# Redesigning a minibinder against an HMA domain-containing protein from Flavobacteriia

Target sequence: MKTIVLIALLTVVGTAWGQKAPKTQTIVIHTSAECAECEERLESGLNFTKGVSFAELDLETRDVTIKYSTKKMTPEKLRSIINELGYDADGTKAKPEALEKLPSCCKPGGMEKHE

Starting binder: SEEERRLMREMERKLEPMMERMLRKLKRRYGPDSPEVEEEYERAYERMYAMMLIMFEKRKKEN

Modelled complex:
Amino acid sequence: MKTIVLIALLTVVGTAWGQKAPKTQTIVIHTSAECAECEERLESGLNFTKGVSFAELDLETRDVTIKYSTKKMTPEKLRSIINELGYDADGTKAKPEALEKLPSCCKPGGMEKHE
Amino acid sequence: SEEERRLMREMERKLEPMMERMLRKLKRRYGPDSPEVEEEYERAYERMYAMMLIMFEKRKKEN
Repeated sequence: MKTIVLIALLTVVGTAWGQKAPKTQTIVIHTSAECAECEERLESGLNFTKGVSFAELDLETRDVTIKYSTKKMTPEKLRSIINELGYDADGTKAKPEALEKLPSCCKPGGMEKHE
Repeated sequence: SEEERRLMREMERKLEPMMERMLRKLKRRYGPDSPEVEEEYERAYERMYAMMLIMFEKRKKEN
């Protein structure tokens, strides 16, 4: 009886190859955010973005977990938004002009440097 | 405009759950009875509200 093997094959093949995205997805993006104020800035910037329902940064891993609407948002756009906030996102780089908008405490030596 | 006011109210409504998560993180970091928890909570609120306004303005500029 080979029925058990067929069932196992069907469960493996039954994983859709990403052809139909769920209405909402979760992505984890690695960032350059390192401090508590960076956490606040990144989480709030993402949470206030249209199509984002949840964003939380893990300071230990520097990974941000984002739940988003696939109708309104894409992973590429999420990374771009993180870059505009002043942080690297996976393989993408922070926008240079956004680095100037970072809170002083989020910059290298920023807690002791004043303008 | 009416659409801009609706957007702002929606964004303000999202602020509460973010602040609830932040409070839990502050209590973990400083200890639940630490006076720093309240001080840092208020500062975090101010910064997050400022970010809300920044993001509101950015979305208006993306015509």

All structures and binding outcomes described here were predicted by computation, and none came from an experiment.

## Round 1: Met48 to Lys

The binder bearing Met48 to Lys underperformed the starting design in predicted binding. Methionine, in the binder's second helix, had packed against the target's Glu40 and Ser44. Lysine hydrogen-bonded to Ser44 but gave up that packing, and the binder's Met22 and Lys25 also lost packing contacts. The hydrogen bond apparently did not repay the loss, and methionine stayed.

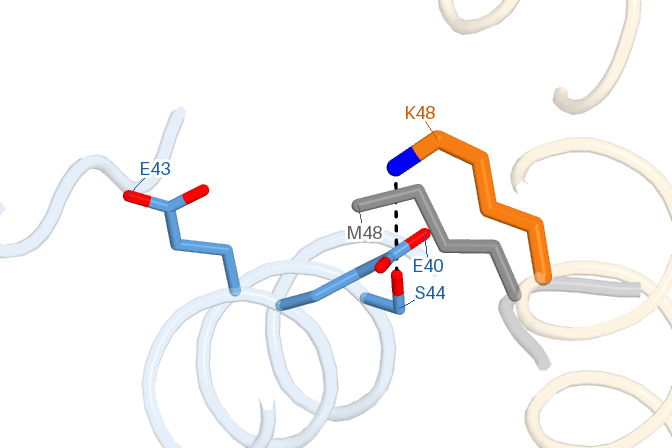
Met48 to Lys beside target Glu40, Glu43 and Ser44, with the old side chain gray, the new one orange and target residues blue. These views use one predicted model apiece and draw its polar contacts as dashes; only those that persist from model to model count as bonds in the text.

## Round 2: Pro32 to Glu

Pro32 to Glu was evaluated for its predicted effect on binding, and the call was neutral. Neither side chain at this binder loop position made steady contact with the target, which probably explains the indifference. The working design was unchanged.

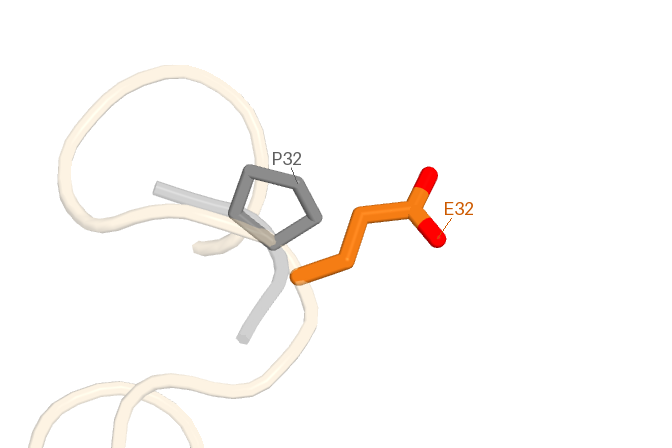
Pro32 to Glu, with the old binder overlaid on the new pose and no target residue near enough to draw.

## Round 3: Arg21 to Glu

When it came to Arg21 to Glu, predicted binding stayed where it was. Arginine, in the binder's first helix, had rested on the target's Phe54. Glutamate lost that contact and sat near the like-charged target Glu56. Both looked costly, so the contacts did not explain the tolerance. Arginine remained.

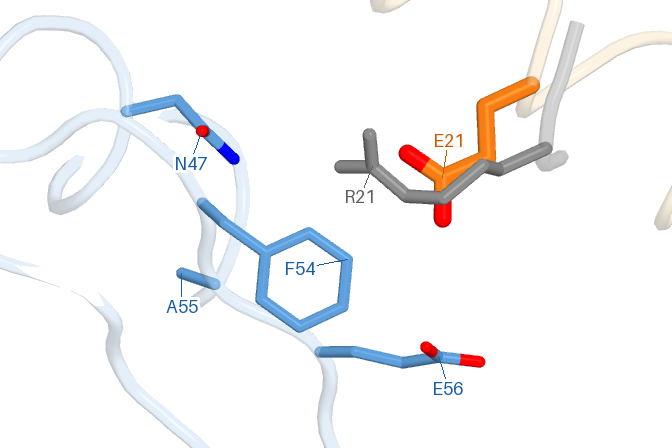
Arg21 to Glu near target Asn47, Phe54, Ala55 and Glu56.

## Round 4: Leu15 to Ser

Leu15 to Ser seemed to leave predicted affinity intact. Serine, like leucine, lay against the target's Phe48 from the first helix. The binder's Met48 shifted its packing from target Glu40 to Phe48, perhaps making up for the smaller side chain, while binder Lys25 stopped packing on target Glu39. Leucine was kept.

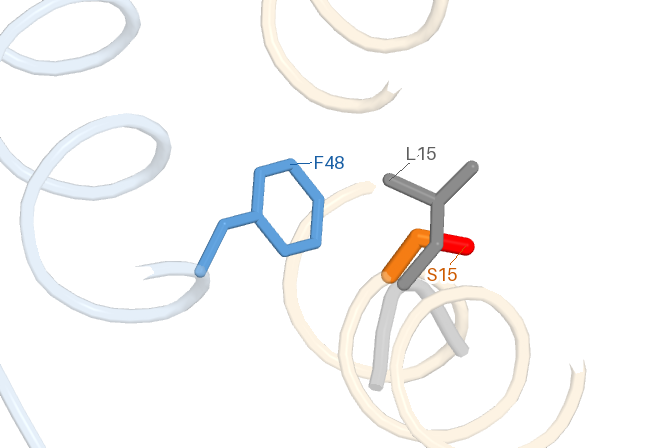
Leu15 to Ser against target Phe48.

## Round 5: Met51 to Leu

With Met51 to Leu, the modelled binder held the target just as firmly. From the second helix, methionine had covered the target's Arg41, Ser44, Gly45 and Leu85. Leucine no longer reached Leu85 but covered the rest, suggesting that a shorter hydrophobic side chain could do this job. The change was not adopted.

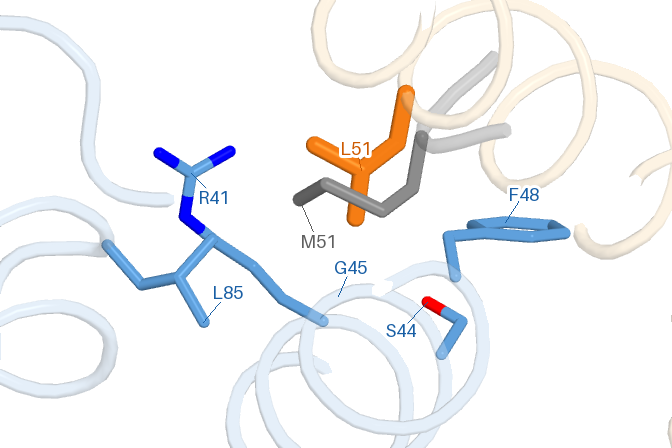
Met51 to Leu among target Arg41, Ser44, Gly45, Phe48 and Leu85.

## Round 6: Met18 to Leu

The binder bearing Met18 to Leu was predicted to perform like the working design. In the first helix, leucine kept methionine's contacts with target Asn47 and Phe48 but lost Ser44, while binder Lys14 settled onto Phe48. Either hydrophobic residue seemed to suit the aromatic ring, and methionine stayed.

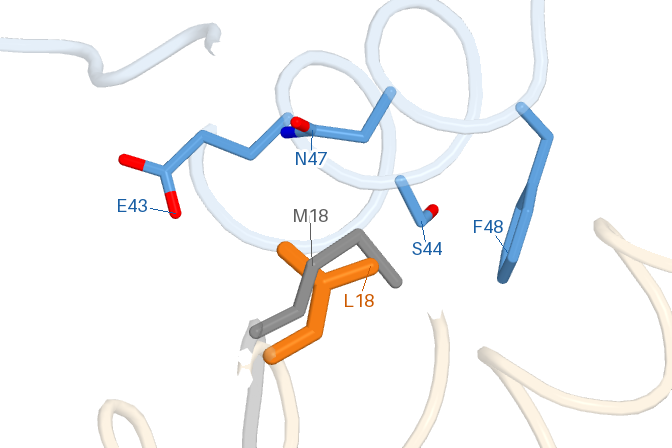
Met18 to Leu beside target Glu43, Ser44, Asn47 and Phe48.

## Round 7: Pro17 to Asn

The predicted effect of Pro17 to Asn on binding was judged favorable. Neither residue touched the target steadily, although binder Lys14 gained packing on target Phe48 and binder Met22 lost its packing on target Glu40. Proline lacks the backbone hydrogen that a helix needs for regular hydrogen bonding, so removing it may have helped the first helix present its side chains. Asn17 entered the working design.

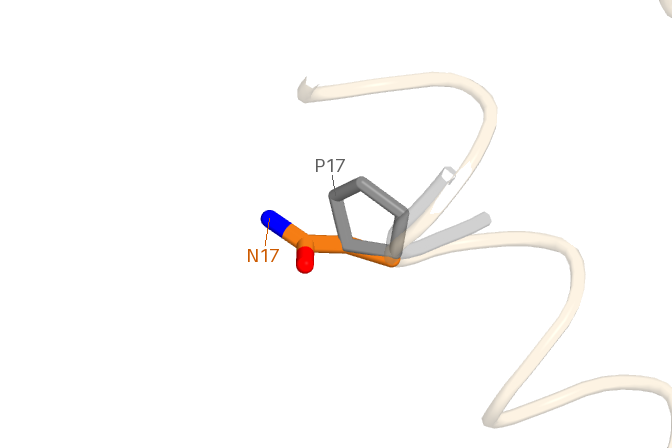
Pro17 to Asn, with no target residue close enough to show.

## Round 8: Met48 to Arg

As for Met48 to Arg, predicted binding got far worse. Arginine still packed on target Glu40 and formed a salt bridge with Glu43, but left Ser44. The binder's Arg29, by now paired with target Glu39, lost that bridge, and its Ala44 and Arg47 lost packing on target Glu40 and Glu37, respectively. The bulky charged group probably unsettled its surroundings, and it was rejected.

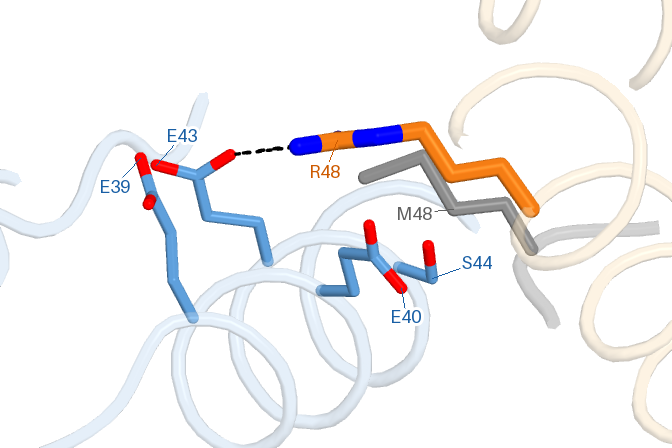
Met48 to Arg near target Glu39, Glu40, Glu43 and Ser44.

## Round 9: Met52 to Trp

Met52 to Trp appeared to preserve the computed affinity. Both side chains packed on the target's Phe48 from the second helix. There seemed to be room for a large ring but no reward for it, so methionine remained.

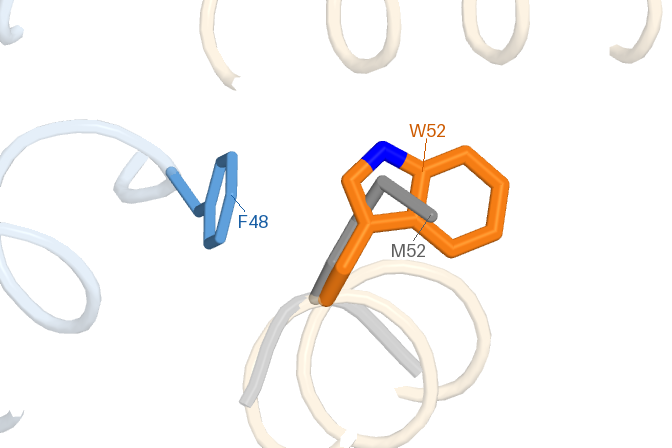
Met52 to Trp against target Phe48.

## Round 10: Arg29 to Tyr

With Arg29 to Tyr, the binder was expected to grip the target about as firmly. This first-helix position lost its salt bridge to target Glu39, and tyrosine found no steady partner. Binder Arg21 left target Phe54, and binder Lys25 lost its bridge to target Glu43 and its packing on Glu56. These contacts appeared dispensable, but arginine was retained.

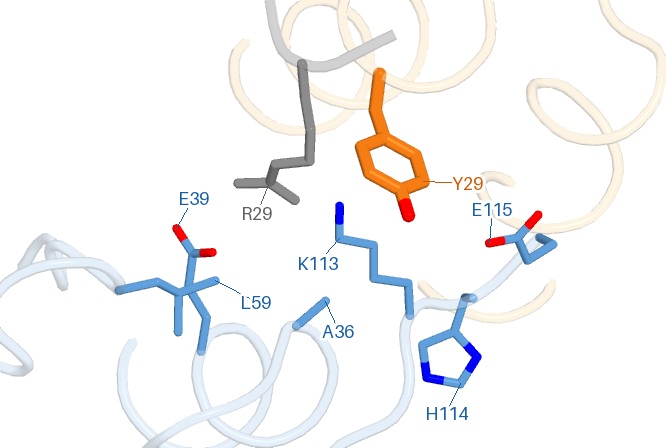
Arg29 to Tyr with target Ala36, Glu39, Leu59, Lys113, His114 and Glu115.

## Round 11: Met48 to Leu

The binder carrying Met48 to Leu fell short of the working design in predicted binding. Leucine packed on target Glu40 but missed Ser44. Binder Met22 regained Glu40, while binder Arg21 and Lys25 came away from target Phe54 and Glu56. Hydrophobicity alone was apparently not enough, and methionine's unbranched, flexible shape may have mattered too. The change was dropped.

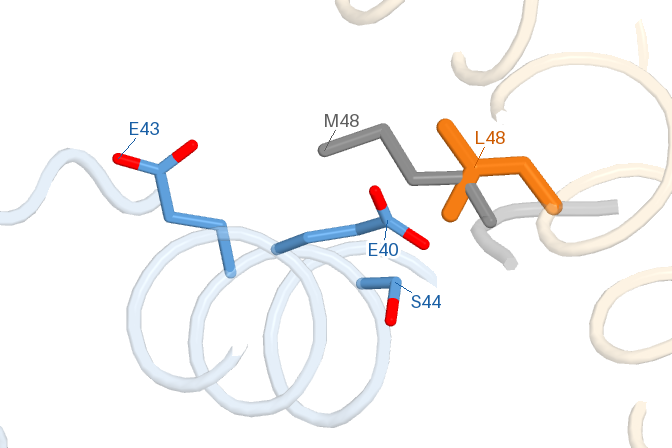
Met48 to Leu beside target Glu40, Glu43 and Ser44.

## Round 12: Met51 to Ser

Met51 to Ser was assessed for its effect on modelled binding, and the verdict was unfavorable. In the working design, methionine now lay across target Ser44, Gly45 and Phe48. Serine only grazed Ser44 and Phe48, and binder Arg29 lost its bridge to target Glu39. Since leucine had been tolerated, this position probably needed hydrophobic bulk. Methionine stayed.

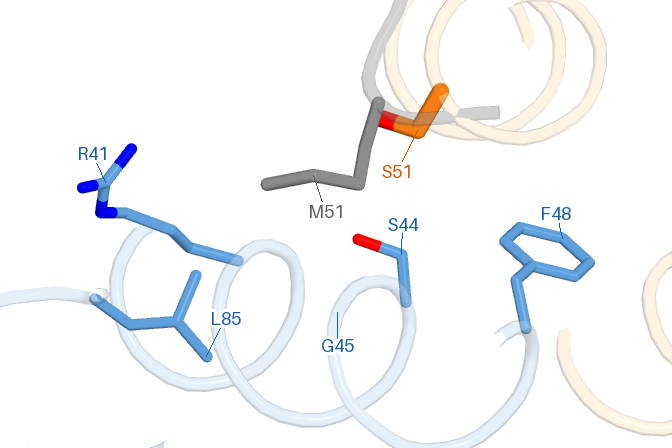
Met51 to Ser among target Arg41, Ser44, Gly45, Phe48 and Leu85.

## Round 13: Leu15 to Asn

In the case of Leu15 to Asn, predicted binding got worse. Asparagine still touched target Phe48, but binder Lys14 slipped off the ring. Polarity alone could not account for this, because serine had been tolerated, albeit before Asn17 was introduced. The larger polar amide may have fitted less comfortably. Leucine was kept.

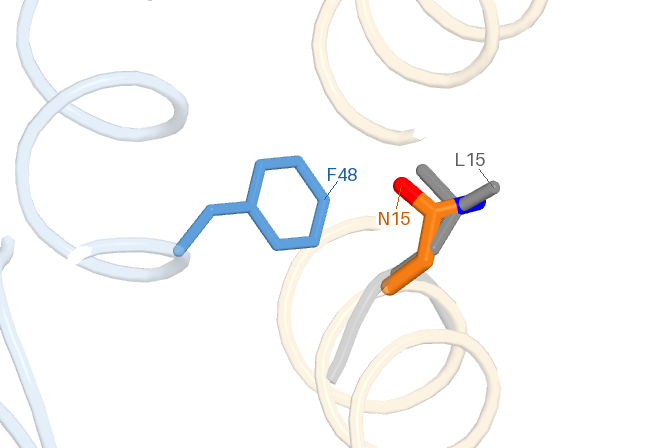
Leu15 to Asn against target Phe48.

## Round 14: Met48 to Asp

Met48 to Asp seemed to diminish predicted affinity. Aspartate lost target Ser44 and pressed its negative charge against target Glu40, while binder Arg21, Lys25 and Arg29 each lost contact with a partner. Repulsion may have contributed, but every replacement here had given up packing on Ser44, pointing to fit as the shared problem. Methionine remained.

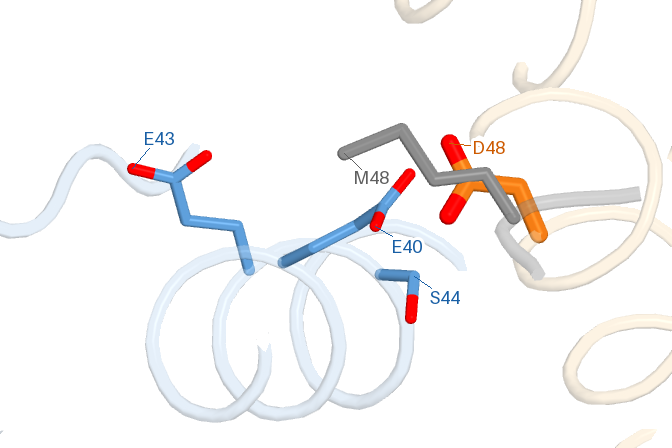
Met48 to Asp beside target Glu40, Glu43 and Ser44.

## Round 15: Met22 to Gln

With Met22 to Gln, the binder's computed hold on the target was about as firm. This first-helix methionine had only brushed target Glu39, Glu40 and Glu43. Glutamine hydrogen-bonded to Glu40, but contacts lost at binder Arg21, Lys25 and Arg29 may have offset that gain. It was not carried forward.

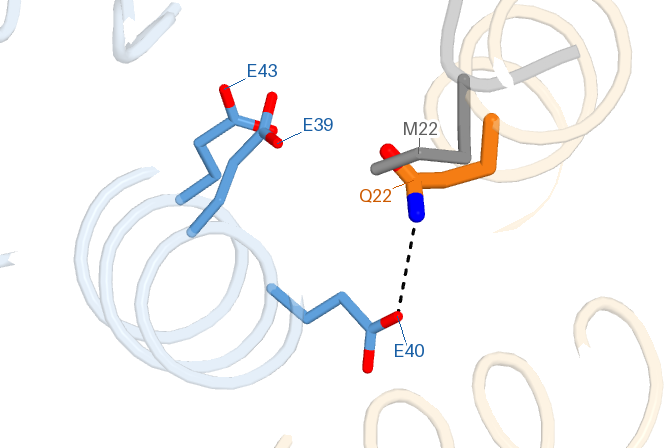
Met22 to Gln facing target Glu39, Glu40 and Glu43.

## Round 16: Arg47 to Phe

The binder bearing Arg47 to Phe matched the working design in predicted binding. Arginine, in the second helix, had packed on target Glu37 and paired with target Glu40. Phenylalanine packed on Glu40 and Arg41 instead, and binder Arg43 took over the salt bridge. However, the binder's own Glu40 approached the target's Glu40, and binder Met51 left target Gly45. Gains and losses seemed to cancel, and arginine stayed.

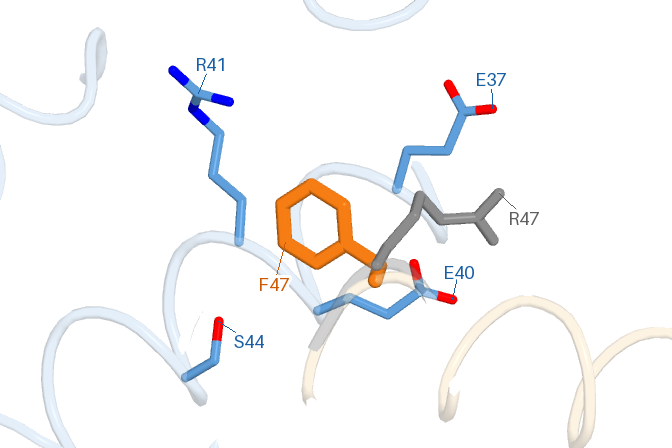
Arg47 to Phe with target Glu37, Glu40, Arg41 and Ser44.

## Round 17: Met18 to Leu

Met18 to Leu was evaluated again, now alongside Asn17, and the predicted effect was neutral. Leucine kept methionine's packing on target Ser44, Asn47 and Phe48 and added Glu43, which also paired with binder Arg21. The extra contacts brought no evident benefit, and the working design stood.

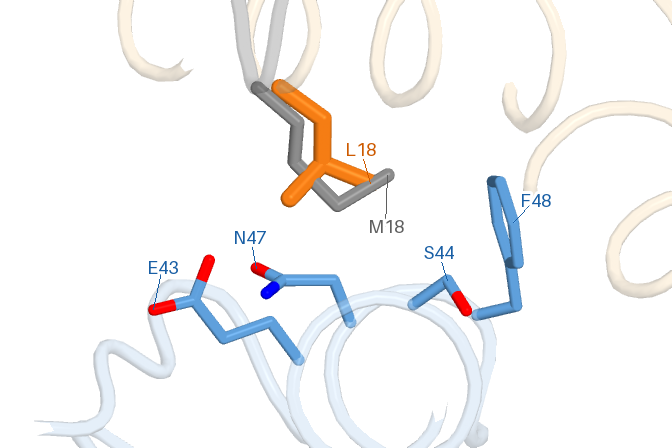
Met18 to Leu near target Glu43, Ser44, Asn47 and Phe48.

## Round 18: Arg47 to Val

When it came to Arg47 to Val, predicted binding got better. Valine kept the packing on target Glu37 and extended it to Glu40 and Arg41, whose carbon stems offer nonpolar surface despite their charged tips. As with phenylalanine, binder Arg43 took over the bridge to target Glu40, and binder Glu40 drew near that like charge. Valine, however, left binder Met51 on target Gly45, so its compactness may have made the difference. Val47 joined the working design.

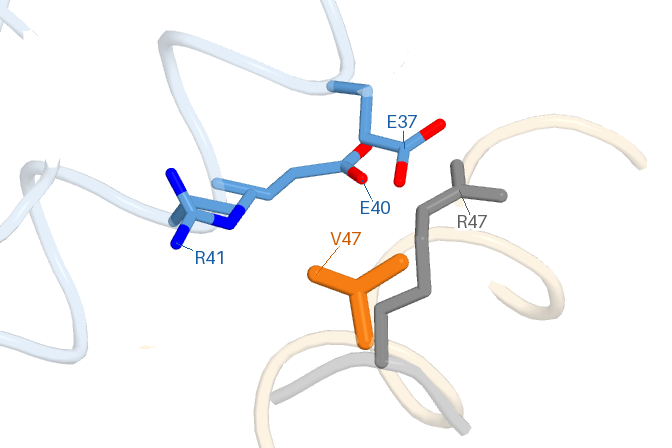
Arg47 to Val against target Glu37, Glu40 and Arg41.

## Round 19: Arg43 to Lys

Arg43 to Lys seemed to leave expected affinity as it was. Lysine, in the second helix, only skimmed target Glu40, where arginine had formed a salt bridge. That bridge therefore probably contributed little to valine's advantage. Arginine was retained.

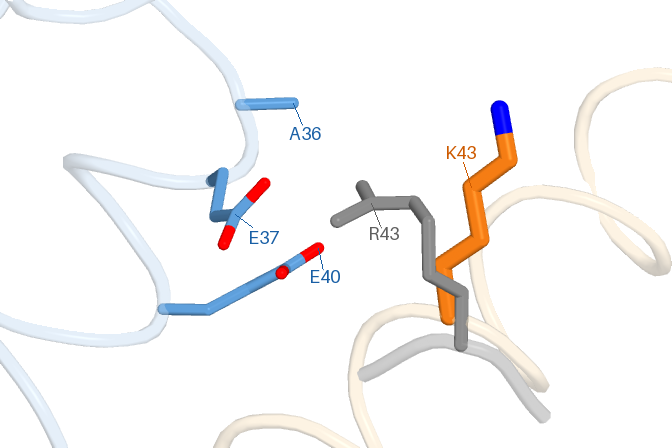
Arg43 to Lys near target Ala36, Glu37 and Glu40.

## The resulting design

The best design overall carried Pro17 to Asn and Arg47 to Val. It was predicted to bind far better than the starting binder, and its interface was modelled with confidence.

Final binder: SEEERRLMREMERKLENMMERMLRKLKRRYGPDSPEVEEEYERAYEVMYAMMLIMFEKRKKEN

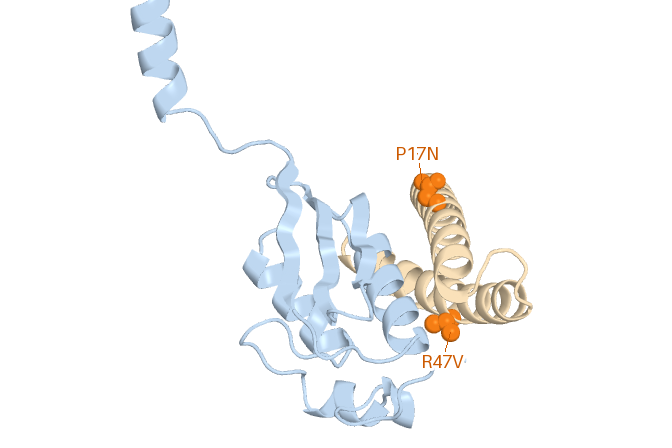
The final complex, with the target pale blue, the binder pale orange and the side chains that differ from the start as orange spheres.

## What this target wants from a binder

The predictions favored nonpolar packing along the target helix that runs from Glu37 to Phe48. The binder's Met11, Lys14, Leu15, Met18, Met52 and Met55 gathered around target Phe48, while binder Lys14 and Arg59 hydrogen-bonded to the nearby backbone. This cluster tolerated leucine at 18, tryptophan at 52 and serine at 15, but asparagine at 15 was disfavored.

The binder's second helix was more demanding. The predictions favored methionine at 48, across target Glu40 and Ser44, over leucine, lysine, aspartate and especially arginine. Position 51 called for a substantial hydrophobic residue such as methionine or leucine rather than serine, and position 47 did best with compact valine. In the first helix, asparagine was preferred to proline at 17.

Binder Lys25, Arg29 and Arg43 complemented the target's glutamates, but the salt bridges from the two arginines could each be lost without a predicted penalty. Although this surface is acidic, the predictions argued against giving up close packing to gain a charge pair.